Nanobody mutations against Capnocytophaga immunity protein 8

The target is immunity protein 8 of a polymorphic toxin system from Capnocytophaga.

Target sequence: MKELLFEEDKEYVAIVEASKCRTYIGFIEALNEAFFIHTGQEPHINDTMWYIFSSDVGHRKIKMLFMRSGALKKLPIYDEIIADLIQWKRYWESENAKNQLEWEFC

Starting nanobody, numbered sequentially: QVQLQESGGGLVQPGGSLRLSCAASGTIVSRNVMGWYRQAPGKERELVASIYPNGGTYYAESVEGRFTISRDNVKNTLYLQMNSLKPEDTAMYYCRDRMQDSWGQGTQVTVSS

Computed backbone of the complex, before any changes:
Amino acid sequence: MKELLFEEDKEYVAIVEASKCRTYIGFIEALNEAFFIHTGQEPHINDTMWYIFSSDVGHRKIKMLFMRSGALKKLPIYDEIIADLIQWKRYWESENAKNQLEWEFC
Amino acid sequence: QVQLQESGGGLVQPGGSLRLSCAASGTIVSRNVMGWYRQAPGKERELVASIYPNGGTYYAESVEGRFTISRDNVKNTLYLQMNSLKPEDTAMYYCRDRMQDSWGQGTQVTVSS
């Protein structure tokens, strides 16, 4: 049986506020805001990753736009964020051929 | 209070191997993004490898294929196996817990003939 899902390829665009990405906890908070994640607990990467990269509650195609990111690129945390995004892309896209993670620093 | 203590550094010849350890207390290694960083004289500290709670890993291009990050959840310890060492790997190596924003004291690795 074959079904067409018109929304299957729709990309979720997450607007990530780069001004909050000065600490790792701030980065997690910025991601939670961009994905409307409200756990009622202190921010933790495990919860954030679960909500973003889950077939049950997440989106298959994701694009993260890091807005006003010029200052971020000069901070030591930038290399950590890039490493995370690369690892998350590898993980997410390996889980399903329809999964996609992309990002842009604006 | 988070404490991270590195060990296993030393002097080694090019082509040699070392295994670094980072014993952790006050944090749970398997629940956090843990990493190894290094700083060579006159250079900025750089990310070498990370391990994620789900077991995924990241390596800098300069070390991929030669270094392996791992952990022992029973001992709450992070490891870096460093093979095929080069003079360019000479640096102070640091263990880091990103969630707690914590650093170890560092352990020196010197690769010299």

All structures and outcomes here are computed, so each verdict comes from a prediction and not an assay.

The first mutant is Tyr58→Arg + Arg98→Trp. In the starting binder, CDR2 Tyr58 rests on target Ala83 and Ile86. CDR3 Arg98 lies against target Tyr24 and Glu80, hydrogen-bonds to the Glu80 backbone and forms a salt bridge with Asp84. The predicted binding verdict is strongly unfavorable. No reliable pose emerges, plausibly because a nonpolar contact and a charge pair are disrupted together. The starting design remains the baseline, the best so far.

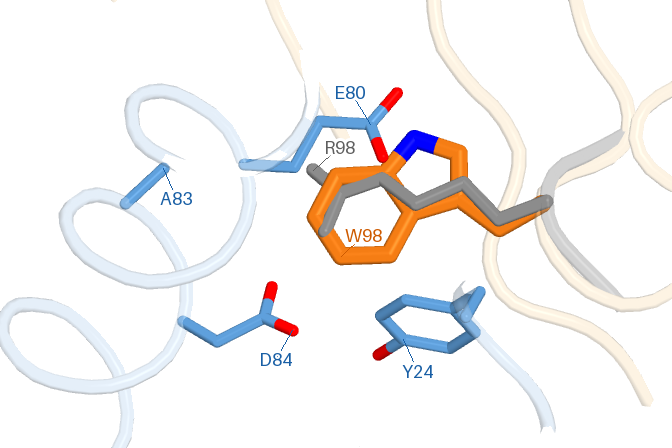
Arg98→Trp overlaid on the earlier pose near target Tyr24, Glu80 and Asp84, with the old side chain gray, the new one orange and target residues blue. These views use one predicted model apiece and draw its polar contacts as dashes; the text goes by what most predictions agree on, which may be fewer bonds.

Next is Asn32→Ser + Arg96→Lys. CDR1 Asn32 grazes target His44, and CDR3 Arg96 forms a salt bridge with target Glu80. The model suggests that this pair leaves affinity higher than before. Lys96 keeps the bridge, Ser32 brushes target Ile45, and binder Arg31 settles against His44. A small CDR1 adjustment may explain the gain, though neither mutation can be credited alone. Both carry forward into the new baseline.

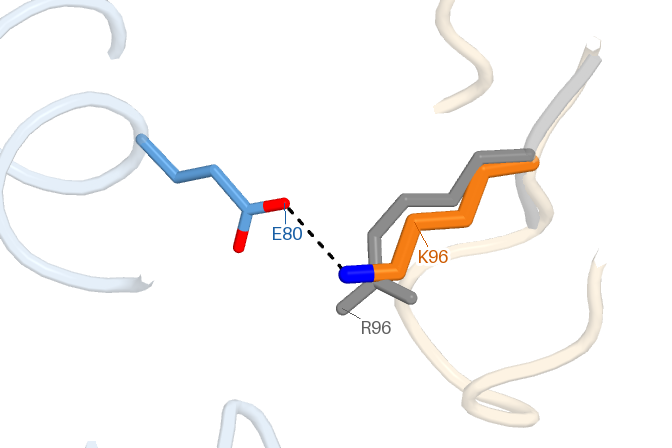
Arg96→Lys beside target Glu80.

Ser32→Asp + Met99→Ile changes a serine that just reaches target Ile45 and a CDR3 methionine nestled among target Tyr24, Ile25, Ile28, His44 and Ile45. Predicted affinity goes down. Asp32 finds no stable partner, and Ile99 retains only Tyr24. The shorter, β-branched isoleucine probably cannot follow this surface as flexible methionine does.

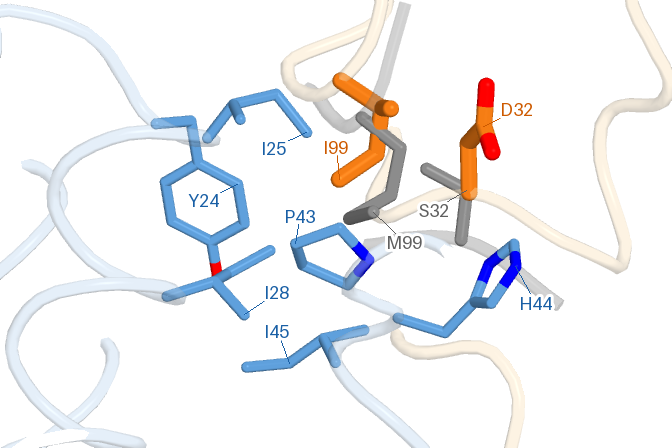
Met99→Ile and Ser32→Asp with target Tyr24, Ile25, Ile28, His44 and Ile45.

Tyr52→Glu + Arg98→Tyr replaces two partners of target Asp84. CDR2 Tyr52 hydrogen-bonds to its side chain and backbone and leans on target Gln87, while Arg98 supplies the salt bridge. The computed verdict on binding is strongly unfavorable. The binder adopts a different pose: Glu52 pairs with target Arg68 but sits near the like-charged Glu17, and Tyr98 meets target Lys63, Leu65 and Cys106. Adding an acid while removing a positive charge likely makes the original acidic site a poor match.

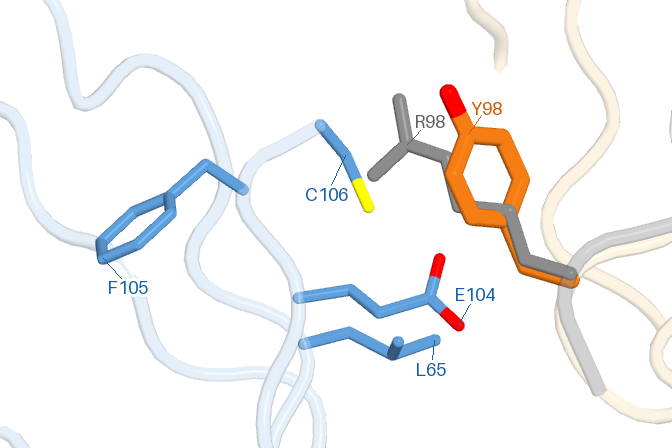
Arg98→Tyr with target Leu65, Glu104, Phe105 and Cys106, the earlier binder overlaid on the mutant's pose.

In Pro53→Phe + Lys96→Asn, the CDR2 proline starts against target Ile45 and Asn46, and the lysine pairs with target Glu80. The model puts affinity far below the baseline and cannot place the binder with confidence. Neutral asparagine cannot keep the salt bridge, and phenylalanine may be too bulky for the proline's spot.

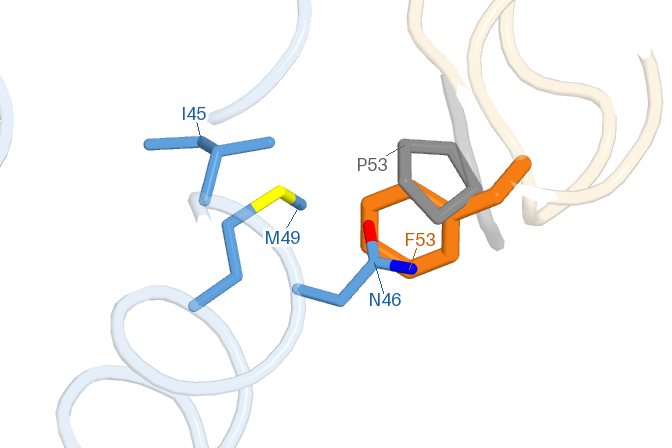
Pro53→Phe near target Ile45, Asn46 and Met49.

Tyr52→Gly + Gly56→Ala alters the tyrosine bonded to target Asp84 and a CDR2 glycine that skims target Gln87. Expected affinity drops sharply, and the pose is uncertain. Glycine at 52 offers neither a ring nor a side-chain hydrogen bond, a likely cause, although Ala56 could also disturb the loop.

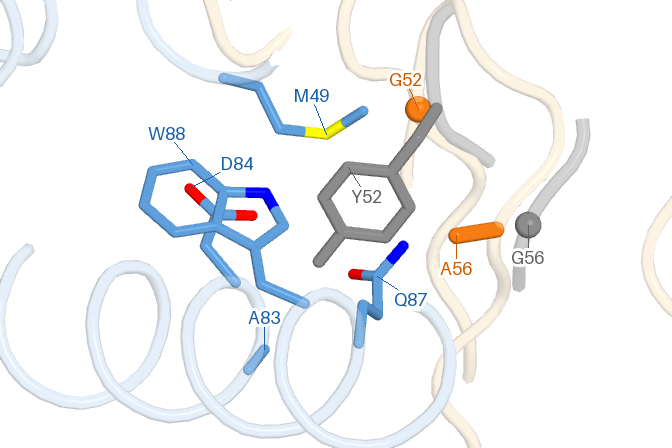
Tyr52→Gly and Gly56→Ala with target Met49, Asp84, Gln87 and Trp88.

Tyr52→Glu + Gly56→Pro revisits those positions facing target Asp84 and Gln87. For this pair, the modelled binding verdict is heavily unfavorable. There is no dependable pose to inspect, but glutamate could repel Asp84, and proline may forbid a backbone shape that glycine allows.

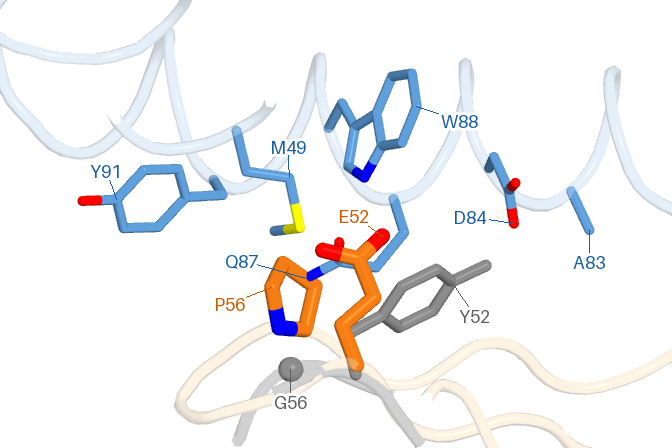
Tyr52→Glu and Gly56→Pro overlaid on the earlier pose near target Asp84, Gln87, Trp88 and Tyr91.

Tyr52→Ser + Tyr58→Thr exchanges two rings that cover a helical stretch of the target, the first at Asp84 and Gln87, the second at Ala83 and Ile86. The model suggests much lower affinity and gives no trustworthy placement. Both replacements keep a hydroxyl, so the missing ingredient is probably reach or ring surface.

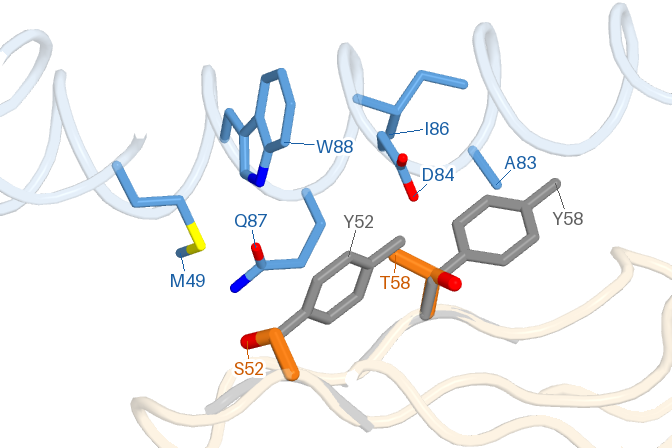
Tyr52→Ser and Tyr58→Thr overlaid on the earlier pose near target Ala83, Asp84, Ile86 and Gln87.

Tyr52→His + Met99→His changes the ring at target Asp84 and the methionine in the patch around target Tyr24 and Ile45. Predicted affinity is essentially flat. His52 hydrogen-bonds to target Asp84, Gln87 and Trp88 and touches Met49. His99 keeps target Tyr24, His44 and Ile45 but loses Ile25 and Ile28. Gains at 52 may offset losses at 99, though neighboring contacts also shift. Neither histidine is carried forward.

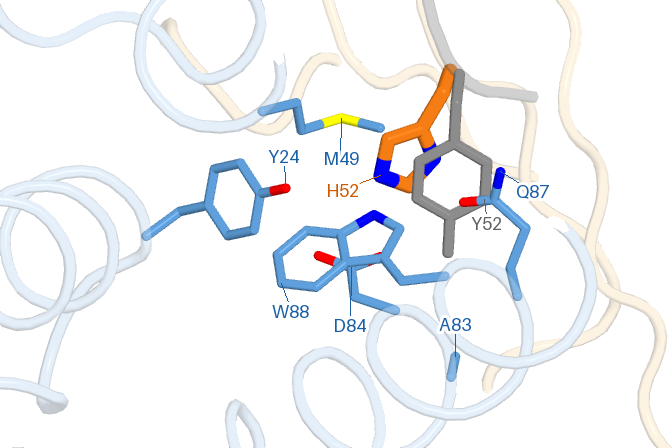
Tyr52→His among target Met49, Asp84, Gln87 and Trp88.

With Pro53→Thr + Tyr58→Trp, the outgoing proline contacts target Ile45 and Asn46, and the tyrosine contacts target Ala83 and Ile86. The predicted verdict is strongly unfavorable. Yet Thr53 hydrogen-bonds to Asn46, Trp58 keeps the tyrosine's partners, and binder Arg98 gains a salt bridge with target Glu80. The cost may lie elsewhere, as binder Arg31, Val33 and Arg98 lose their packing against target His44, Ile45 and Tyr24, respectively. New polar bonds need not mean a better overall fit.

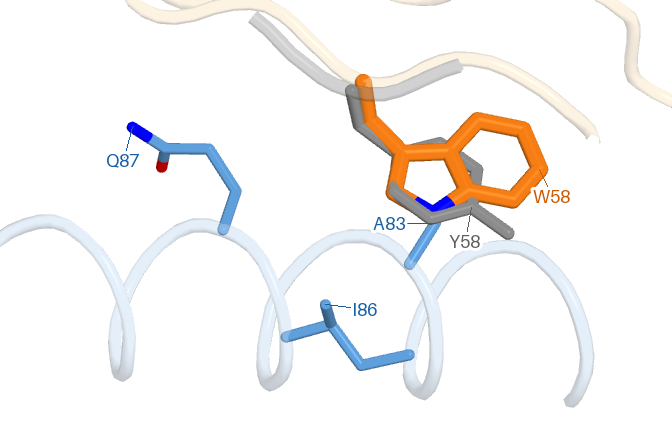
Tyr58→Trp beside target Ala83, Ile86 and Gln87.

Tyr58→Leu + Arg98→Glu swaps the ring over target Ala83 and Ile86 and the arginine reaching target Glu80 and Asp84. According to the model, affinity ends up far lower, with no convincing pose. Placing an acid between two target acids is the likeliest problem, although leucine's share is unknown.

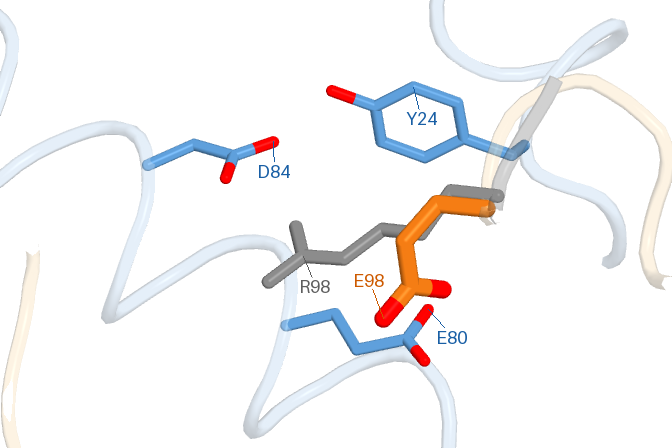
Arg98→Glu overlaid on the earlier pose near target Tyr24, Glu80 and Asp84.

Thr57→Ile + Arg98→Ala changes the same arginine along with a CDR2 threonine that lightly touches target Gln87 and Arg90. Computed affinity falls steeply, and the binder's position is unresolved. Alanine adds no repulsion, which suggests that simply losing arginine's interactions is costly, unless Ile57 is responsible.

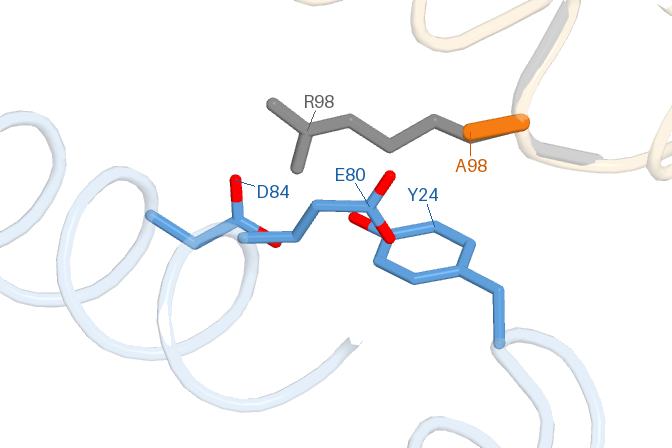
Arg98→Ala overlaid on the earlier pose beside target Tyr24, Glu80 and Asp84.

Thr57→Ile + Arg98→Lys again replaces that peripheral threonine and the arginine bridging to target Asp84. Here the computed binding verdict is strongly unfavorable, with no reliable pose. Lysine keeps the charge but lacks the flat guanidinium group that can donate hydrogen bonds in several directions. Charge alone may be insufficient, but Ile57 again clouds the comparison.

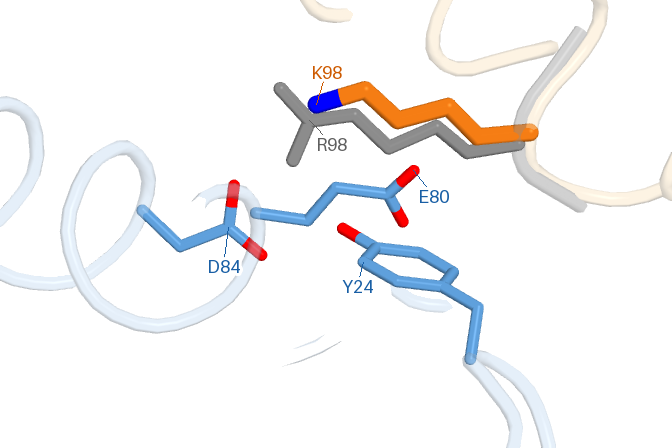
Arg98→Lys with target Tyr24, Glu80 and Asp84.

In Arg31→Ser + Tyr58→Phe, the CDR1 arginine starts on target His44 and the tyrosine on target Ala83 and Ile86. The model leaves affinity about where it was. Phe58 keeps both partners and adds target Gln87, Ser31 only grazes target Ile45, and binder Met99 loses target Ile28. Neither the hydroxyl at 58 nor the long side chain at 31 seems essential. The baseline is unchanged.

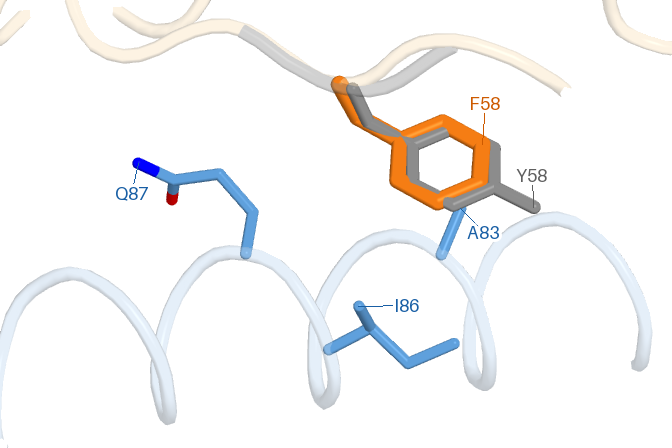
Tyr58→Phe beside target Ala83, Ile86 and Gln87.

Ser32→Asp + Pro53→Gly changes the serine skimming target Ile45 and the proline against target Ile45 and Asn46. Predicted affinity goes up. Asp32 hydrogen-bonds to target His44, and binder Arg31 gains a backbone hydrogen bond to Asn46. Gly53 hardly reaches Asn46, binder Val33 loses target Tyr24 and Ile45, and binder Met99 loses target Ile25. Asp32 had no steady partner when paired with Ile99, so removing the proline may help CDR1 approach the target loop. Both mutations join the baseline.

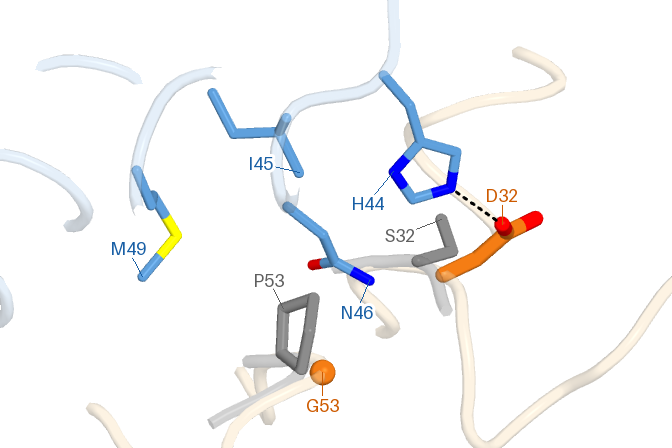
Pro53→Gly and Ser32→Asp with target His44, Ile45, Asn46 and Met49.

Arg31→Glu + Met99→Leu follows. Arg31 now engages target His44 and Asn46, while Met99 touches target Tyr24, Ile28, His44 and Ile45. The model suggests that affinity is much lower than before. Glu31 makes only glancing contact, Leu99 keeps just His44, and binder Asp32 loses its hydrogen bond. Branched leucine probably fits the patch poorly, and adjacent acids may unsettle CDR1.

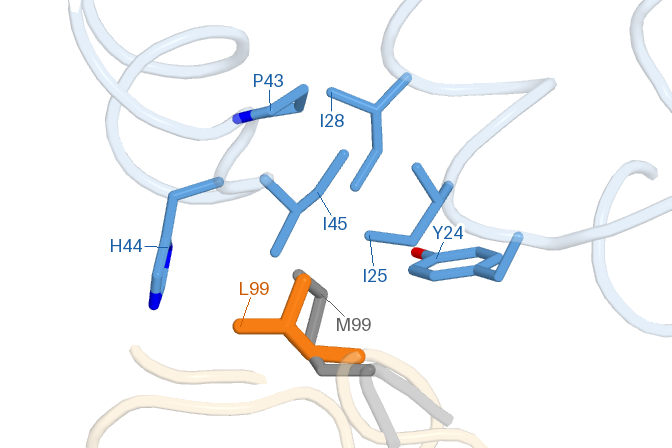
Met99→Leu among target Tyr24, Ile25, Ile28, His44 and Ile45.

Tyr58→Arg + Arg98→Asp replaces the ring on target Ala83 and Ile86 and the arginine at target Glu80 and Asp84. The expected effect on binding is strongly unfavorable, and no credible pose appears. Asp98 would face like charges, and a positive charge at 58, over a nonpolar patch, is unlikely to compensate.

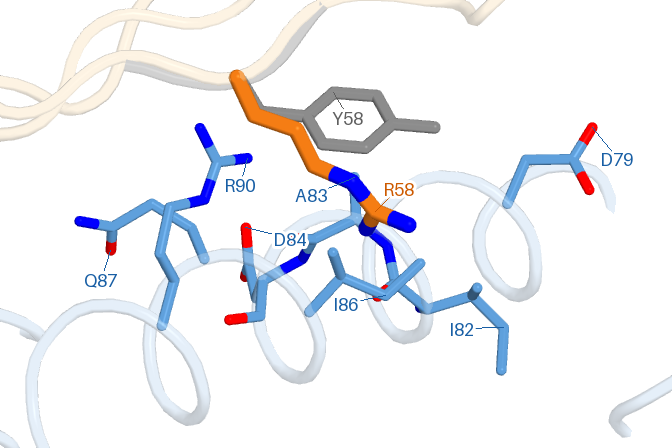
Tyr58→Arg overlaid on the earlier pose near target Ala83, Asp84, Ile86 and Arg90.

Asp32→Gly + Gly53→Val changes the aspartate bonded to target His44 and the glycine just touching target Asn46. Modelled affinity moves down. Val53 sits against Asn46 and binder Arg31 gains a backbone hydrogen bond to His44, but Gly32 has no lasting contact. The additions apparently fail to repay the lost aspartate bond, or valine's bulk carries its own cost.

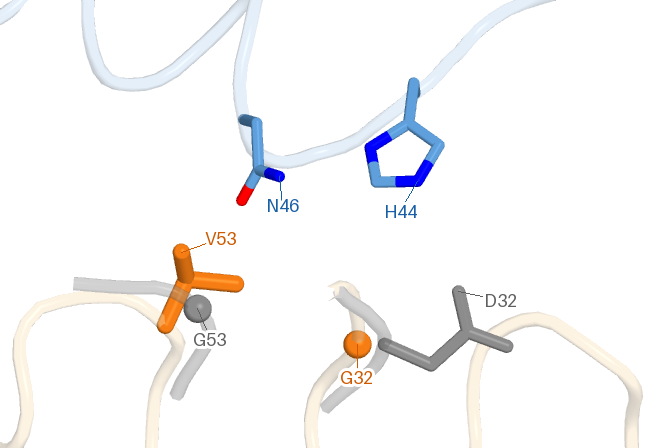
Gly53→Val and Asp32→Gly with target His44 and Asn46.

The best design overall is the starting nanobody with Asn32→Asp + Pro53→Gly + Arg96→Lys. It is predicted to bind better than the start, and its interface is modelled with confidence.

Final sequence: QVQLQESGGGLVQPGGSLRLSCAASGTIVSRDVMGWYRQAPGKERELVASIYGNGGTYYAESVEGRFTISRDNVKNTLYLQMNSLKPEDTAMYYCKDRMQDSWGQGTQVTVSS

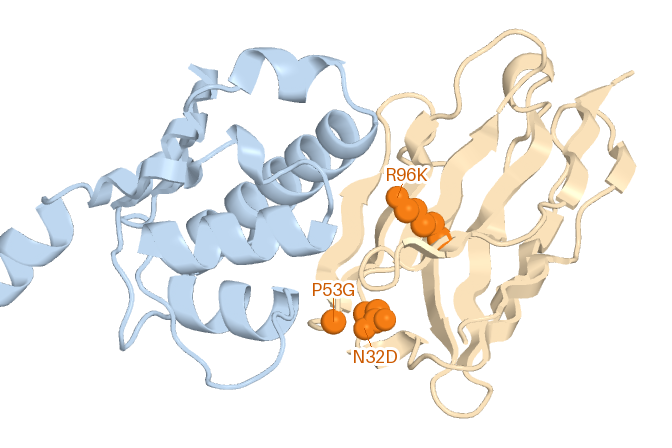
The final complex, with the target pale blue, the binder pale orange and side chains that differ from the start as orange spheres.

The predictions favor a binder that meets target Glu80 and Asp84 with positive charges and hydrogen-bond donors: arginine at 98, lysine or arginine at 96, and a hydrogen-bonding ring at 52, either tyrosine or possibly histidine. Framework Tyr37 also bonds to Glu80 but is never varied. The target's nonpolar patches appear to suit tyrosine or phenylalanine at binder position 58 and flexible methionine at 99, where histidine is tolerated alongside His52. At the target's His44 and Asn46, the favored arrangement is binder Asp32 together with Gly53, with Arg31 adding packing and a backbone bond.

Because every mutant changes two residues, these single-position preferences are inferences. With that limit, the predictions argue against replacing Arg98, removing the charge at 96, or using small or acidic residues at 52, branched ones at 99, larger ones at 53, and tryptophan or nonaromatic side chains at 58.